Substitutions in a minibinder designed against subtilase cytotoxin subunit B

The target is subtilase cytotoxin subunit B from Salmonella.

Target sequence: MKKITSVCALLSLISSFNASAEWTGDYENISYFSHEVISEFHVGQIDGGAYFCIKAVKADGSSSTPLIACSVSNKSVWAPSFKVLLEQARYFYVTEQSVRIYYDHNVWTNQPFVNTFSTNALVGLSSCSSAATDCFGPGKPKSESKRDVEQ

Starting binder, 89 residues: SSEIEEKLDELYKEMVAVQRGDPGAKVEDEEEDIGNPLYYGPARQKKVNEIRAKMADVEDDLFEERGIDEDDEVAQYNVYNEFENKYLQ

In silico complex, binder last:
């Protein structure tokens, strides 16, 4: 019955490819702004779970619309990162340093939460060196491929 | 509003209905999640992800229609906020 075993192995491989975890660096679905400062920080509860939200603006003051993004401890595929994001967002809020902020839009749907904050999930934070034009972390392609980067 | 904008609004409403478990938004092969009332199972999450993928494609069409470059993150973010406000209207 080797044919049945081969089919099971193939299905297992397919499931493995399709079962990838959500990733902050998935540039097709995840957006980011670099050199932001976290200007506001709020912690609360929704539907029995803790959440926090940040408001961020460009460090150089050029943003016309602040980024508002939230992490919710018990909702979405991003819930497992809540505690780590809370700790890091609080640190960057206190230090007022330049950071890269990753967000996933159209995640939150509860009203009036969306009207108060946004649909955006906070899904990643990276530090930015004040001397560098780039921030640490995954970014959009064309310059991320070894073939596209001349070194 | 364009027909692209109407399609995006329809997809958003469909996503909300699936997330809430509305009767008209049943998901095939849904497993019960007896252990966590705030968690919706893999089948529902898969359906939500399919809808969000369609929304992303429609947003790309809207960016093309408006001449918004794929590297213009500020302009794209302004579009996201525009639709967010429409969902509140």
């Amino acid at each position: 019955m080797k044919k049945i075993t081969s089919v099971c192995a193939l299905l297992s491989l397919i499931s493995s490819f399709n079962a990838s975890a959500e990733w902050t660096g998935d540039y097709e679905n995840i957006s980011y702004f670099s050199h932001e400062v976290i200007s506001e920080f709020h912690v609360g509860q929704i539907d029995g779970g803790a959440y926090f939200c940040i408001k961020a603006v460009k460090a150089d003051g050029s943003s016309s619309t602040p980024l508002i993004a939230c992490s919710v401890s018990n909702k979405s595929v991003w819930a497992p990162s809540f505690k780590v994001l809370l700790e890091q967002a609080r640190y960057f809020y206190v230090t007022e340093q330049s950071v890269r902020i990753y967000y996933d839009h159209n995640v939150w749907t509860n009203q009036p939460f969306v009207n108060t904050f946004s649909t955006n999930a906070l899904v990643g934070l990276s530090s930015c060196s004040s001397a560098a034009t780039d921030c640490f972390g995954p970014g959009k392609p064309k310059s991320e491929s070894k073939r596209d980067v001349e070194q | 509003s364009s027909e692209i904008e109407e399609k995006l609004d329809e997809l958003y409403k469909e996503m909300v209905a699936v997330q809430r478990g509305d009767p008209g938004a049943k998901v095939e092969d849904e497993e019960e999640d007896i252990g966590n009332p705030l968690y919706y199972g893999p089948a529902r999450q898969k359906k939500v992800n399919e809808i969000r993928a369609k929304m992303a494609d429609v947003e790309d069409d809207l960016f093309e229609e408006r001449g918004i470059d794929e590297d213009d993150e500020v302009a794209q973010y302004n579009v996201y906020n525009e639709f967010e406000n429409k969902y509140l209207q």

The structures and all effects on binding come from a computer model's assessment of predicted interfaces, not from measurement.

The first round combines N78F and E84M, both in helix 3 of the binder, and ranks far worse than the starting design, the initial parent sequence. N78 only grazes target T65, but E84 rests against target V114, S118 and T119 and hydrogen-bonds to the T119 backbone. Methionine cannot replace that polar interaction, although without a reliable pose for the variant neither substitution can be singled out.

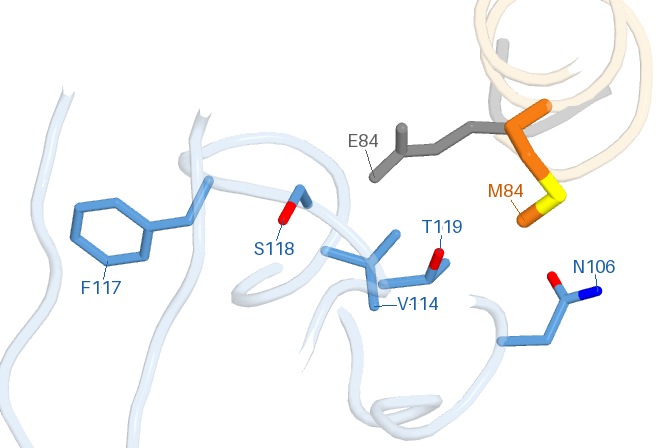
E84M near target V114, S118 and T119, overlaid on the parent pose, with the old side chain gray, the new one orange and target residues blue. The close-ups each come from a single predicted structure, whose polar contacts are dashed; the discussion ignores those that don't recur across predictions.

Round 2 pairs E84M with Q19K and also ranks far worse. In the parent, Q19 of helix 1 lies against target T109 and hydrogen-bonds to it. Lysine adds a charge and can only donate hydrogen bonds, which may suit this neutral site poorly. The variant's placement is uncertain, and E84M remains an equally possible cause.

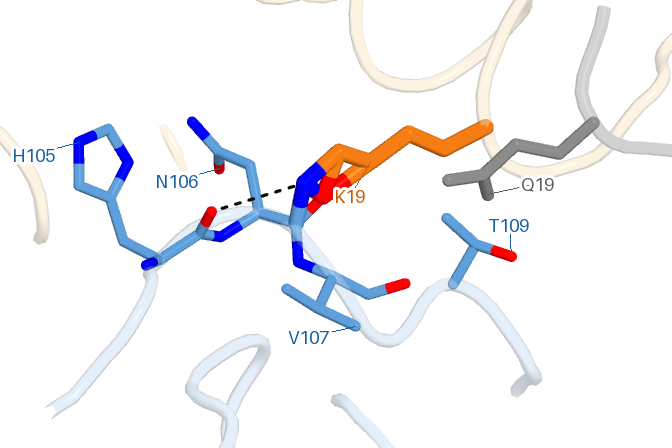
Q19K with target H105, N106, V107 and T109.

Y12W, L38Q and M55F, in round 3, are predicted to be strongly deleterious. Binder Y12 and M55 contact target T109 and N106, respectively, while the loop residue L38 skims target D47 and N74. Larger rings may crowd the first two sites, but no dependable complex emerges to test this.

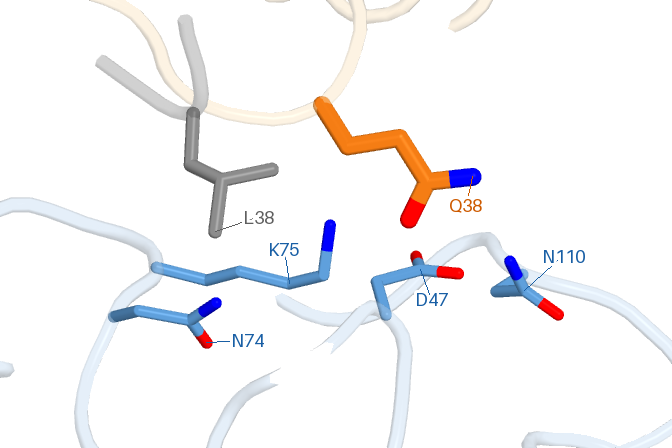
L38Q overlaid on the parent pose, beside target D47, N74, K75 and N110.

Round 4 introduces L38Y, E59N and E73R, and the design ranks far worse. The parent's E59, in helix 2, hydrogen-bonds to target H105 and N106, and its E73, in helix 3, leans on target F33. The substitutions remove one acid, reverse the charge of the other and enlarge the loop residue. The pose is too uncertain to show which matters.

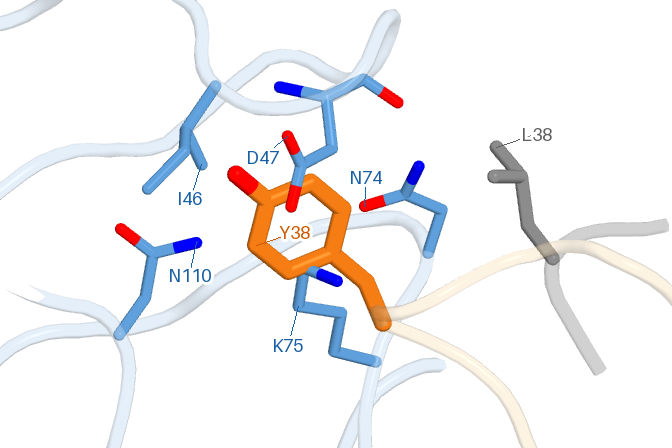
L38Y overlaid on the parent pose, near target I46, D47, K75 and N110.

In round 5, E59R with E84S is predicted to be neutral, and the parent sequence is retained. Binder R59 keeps only marginal contact with target H105 and N106, while S84 trades the glutamate's contacts around target T119 for a hydrogen bond to N106. Binder Q19 also switches its hydrogen bond from T109 to the N106 backbone. Gains may offset losses, and neither glutamate appears indispensable.

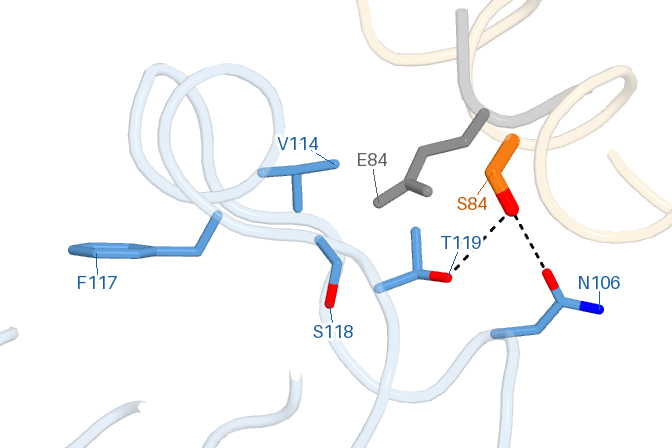
E84S with target N106, V114, S118 and T119.

The sixth round, comprising E59W, E70A and L88F, ranks far worse and yields no trustworthy pose. Binder E70 bonds to target K140 through its backbone, which alanine could in principle preserve. Tryptophan at 59 and phenylalanine at 88, where leucine meets target V114 and N115, both add rigid bulk that may be hard to accommodate.

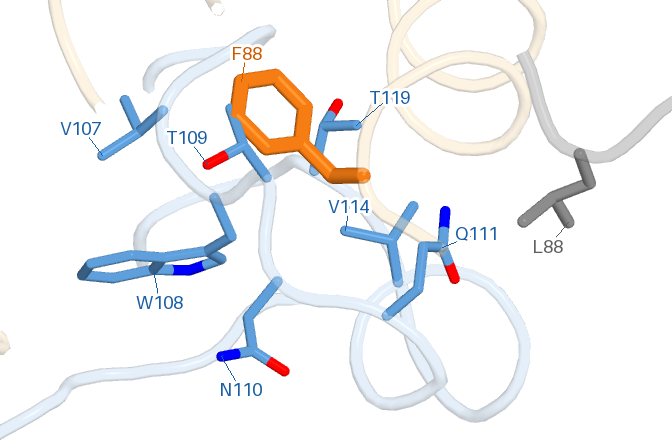
L88F overlaid on the parent pose, near target T109, Q111, V114 and T119.

Y12H and E84W together rank worse in round 7. Histidine offers a smaller ring than Y12 for packing against target T109, and tryptophan puts a large one where E84 bonds to the target T119 backbone. Either could disturb the fit, but the modelled arrangement is too doubtful to say.

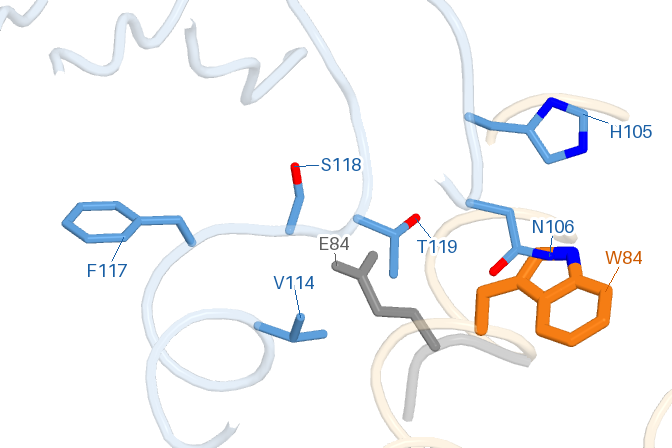
E84W with target H105, N106, V114 and T119.

Round 8 tests V16T, R52H and N81Q, a set predicted to be deleterious. Binder V16 contacts target T109, and N81 only brushes T65. R52, in helix 2, forms a salt bridge with target D104 and a hydrogen bond to the H105 backbone. Histidine is shorter and mostly uncharged, so loss of the bridge is plausible, though no reliable pose confirms it.

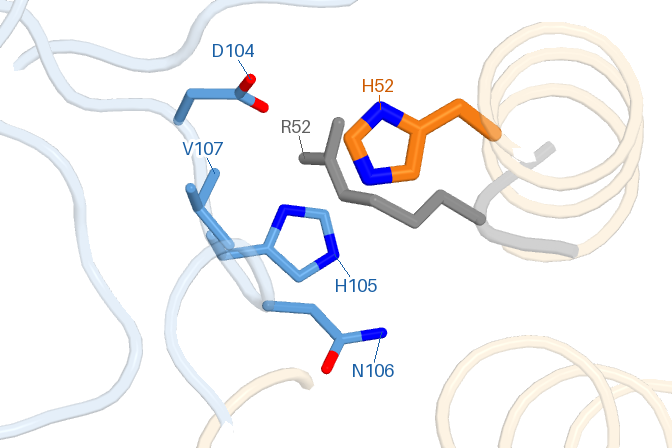
R52H with target D104, H105, N106 and V107.

With Q19M, E59Y and E84S, round 9 ranks far worse, and the binder cannot be placed with confidence. Since S84 is tolerated in round 5, suspicion falls more on its companions. Methionine cannot reproduce the hydrogen bond from Q19 to target T109, and tyrosine may be too bulky beside target H105 and N106.

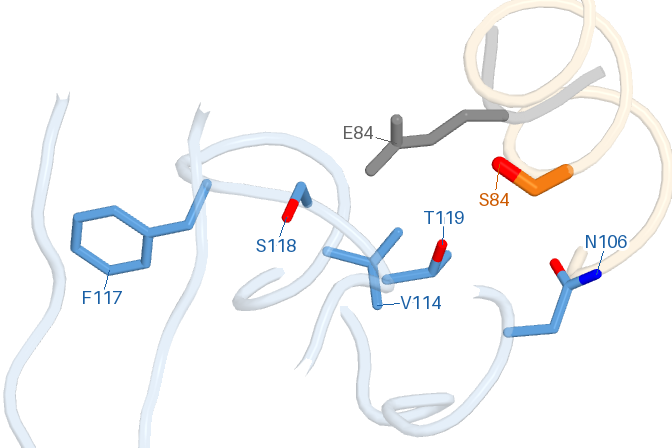
E84S with target N106, V114, F117 and T119.

E59L and E84N, in round 10, are predicted to be strongly deleterious. Leucine cannot make the bonds of E59 to target H105 and N106, and asparagine may fall short of the T119 backbone. Round 5 gives up the same bonds without a net penalty, however, so their loss is an incomplete explanation, and the uncertain pose adds nothing further.

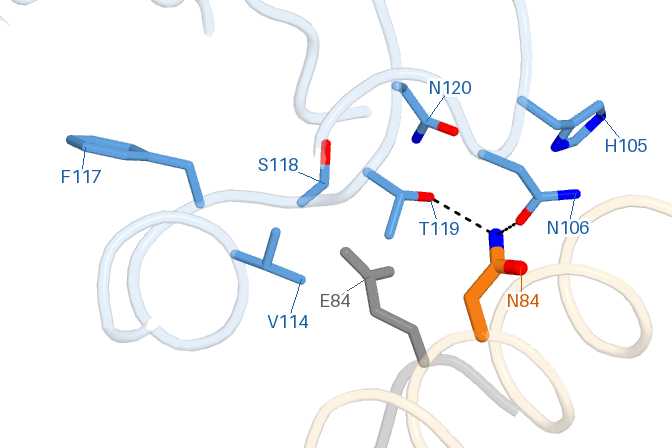
E84N with target H105, N106, S118 and T119.

Round 11 combines R52K, V74E and E84S, which rank better and form the new parent sequence. K52 preserves the salt bridge to target D104 and the bond to the H105 backbone, and S84 again bonds to N106. In helix 3, V74 scarcely reaches target F33, whereas E74 lies along target S63 to T65 and hydrogen-bonds to the S64 and T65 backbone, a natural partner for a carboxylate. The pose also shifts, letting the backbones of binder N36 and P37 bond to target N110 and T109, while V16 and M55 lose their packing. The benefit cannot be assigned to any one substitution.

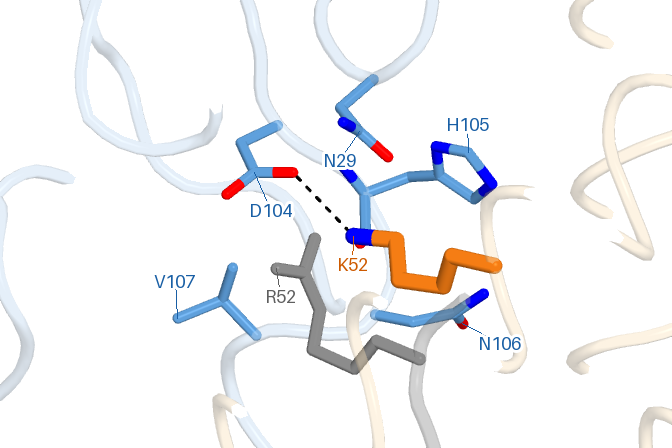
R52K with target D104, H105 and N106.

Against this parent, Y12F with L88Q ranks worse in round 12. F12 touches target N106 and T109 but lacks the hydroxyl that bonds Y12 to N106. Q88 rests on target V114, without the backbone bond that L88 makes to Q111. The binder moves and loses the backbone bonds of N36 and P37, which suggests that the loop's seating matters.

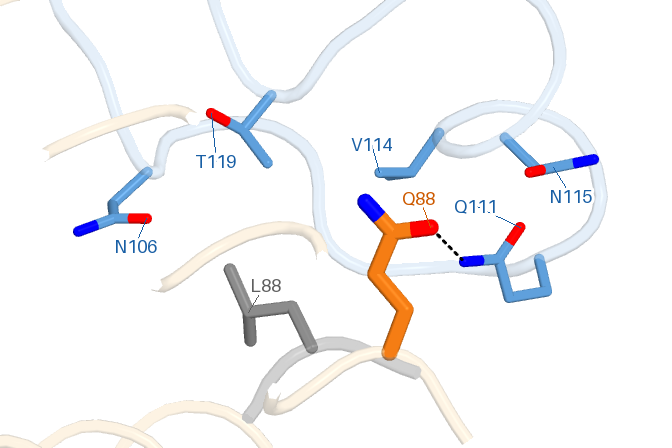
L88Q with target Q111, V114, N115 and T119.

L38I and A56V, in round 13, are predicted to be beneficial and are carried forward. In the parent, L38 already sits among target I46, V72, W108, N110 and F113, with its backbone bonded to T109. I38 keeps most of this, exchanges V72 for D47 and K75, and adds a backbone bond to D47. V56, in helix 2, only skims target E28 and N29. The branched isoleucine may fit this largely hydrophobic pocket better, though its effect is not isolated.

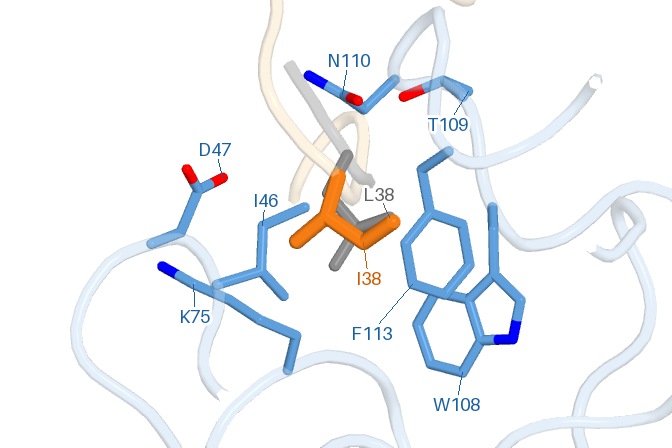
L38I with target I46, D47, K75, W108, T109 and F113.

Round 14 joins Y12R to the reversion I38L and ranks far worse. R12 has no lasting contact in place of the tyrosine's bond and packing at target N106. In a shifted pose, L38 leaves the pocket and merely grazes target N74 and K75. Because leucine occupies that pocket in the round 11 design, the arginine may contribute to the displacement.

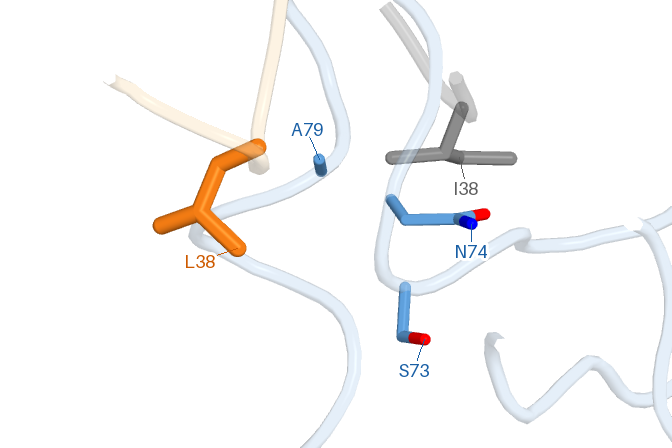
I38L near target S73, N74 and A79, with the parent binder overlaid on the new pose.

I38L, E73D and E74K are predicted to be strongly deleterious in round 15. L38 stays in the pocket but loses contact with target F113 and its backbone bonds to D47 and T109. The shorter D73 still meets target F33, but gives up the hydrogen bonds of E73 to S34 and its salt bridge to K58. K74 finds a salt bridge with target E36 and still bonds to S64 and T65, evidently without offsetting the other changes.

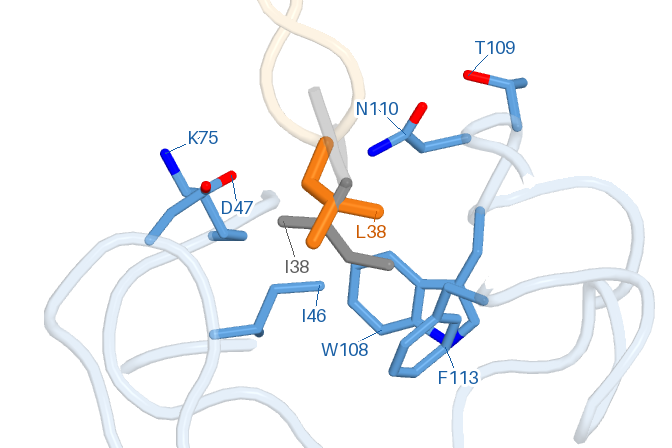
I38L with target I46, D47, W108, T109 and F113.

In round 16, D29G and A43G rank better and enter the parent sequence. Neither position, the first in a loop and the second in helix 2, has a stable target contact before or after. Glycine might let the chain around the binding loop settle differently, but the contacts do not explain the result.

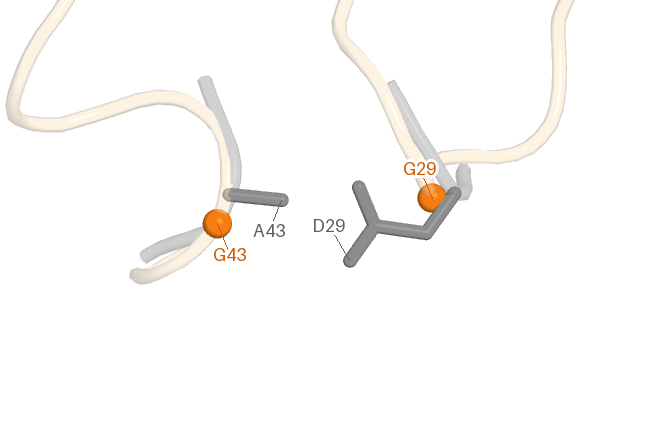
D29G and A43G, with no target residue close enough to be drawn.

Round 17 converts two amides to acids, Q19E and N78D, and ranks far worse. In the parent, Q19 bonds to the target N106 backbone and lies against T109, while N78 bonds to target T65. Carboxylates cannot donate hydrogen bonds and are costly to bury, which may account for the outcome, though no credible pose is obtained.

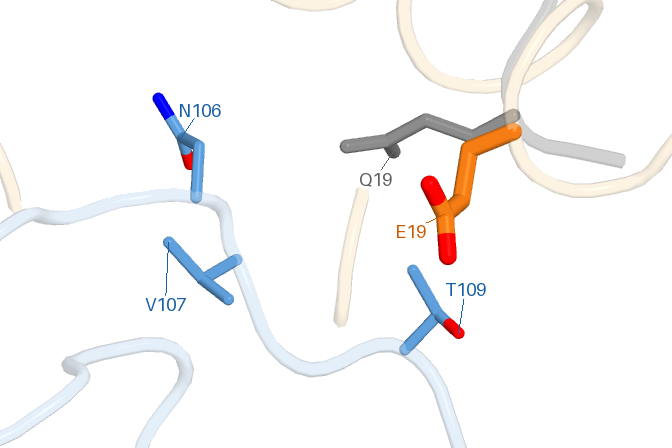
Q19E overlaid on the parent pose, with target N106, V107 and T109.

The best design overall is that of round 16, carrying D29G, L38I, A43G, R52K, A56V, V74E and E84S. It ranks far better than the start, and its interface is predicted with confidence.

Final binder: SSEIEEKLDELYKEMVAVQRGDPGAKVEGEEEDIGNPIYYGPGRQKKVNEIKAKMVDVEDDLFEERGIDEDDEEAQYNVYNEFSNKYLQ

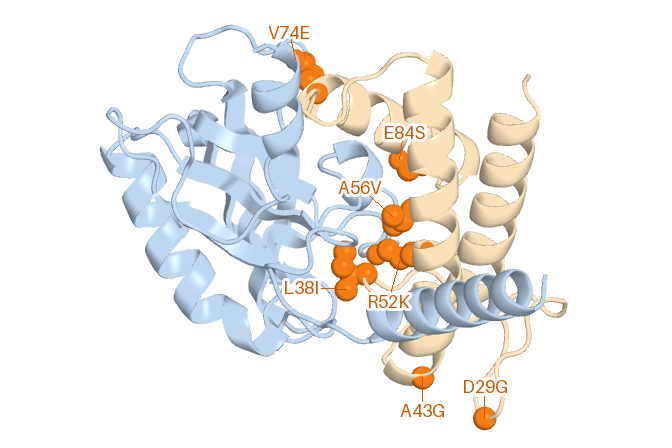
The final complex, with the target pale blue, the binder pale orange and the side chains that differ from the start as orange spheres.

The predictions favor a binder that holds the target's D104 to F113 stretch from several sides. The loop from binder N36 to Y40 supplies backbone hydrogen bonds to target T109 and N110, with isoleucine at 38 in the pocket of target I46, W108 and F113, and the ring of Y39 against K75, V107 and W108. Tyrosine at 12 and a neutral glutamine at 19 bond to target N106, and a long basic side chain at 52 pairs with D104.

On helix 3, the predictions favor glutamate at 73 for target S34 and K58, glutamate at 74 for the S64 and T65 backbone, asparagine at 78 for T65, and a small serine at 84. Binder Y77 and Y80, never varied, provide aromatic packing around target F33, L67, Y103 and H105. Changes to avoid include replacing Y12 or Q19, histidine at 52, shortening or reversing the acid at 73, and large hydrophobic residues at 59 or 84. All of these are tested only in combination, so they indicate likely preferences and not individual effects.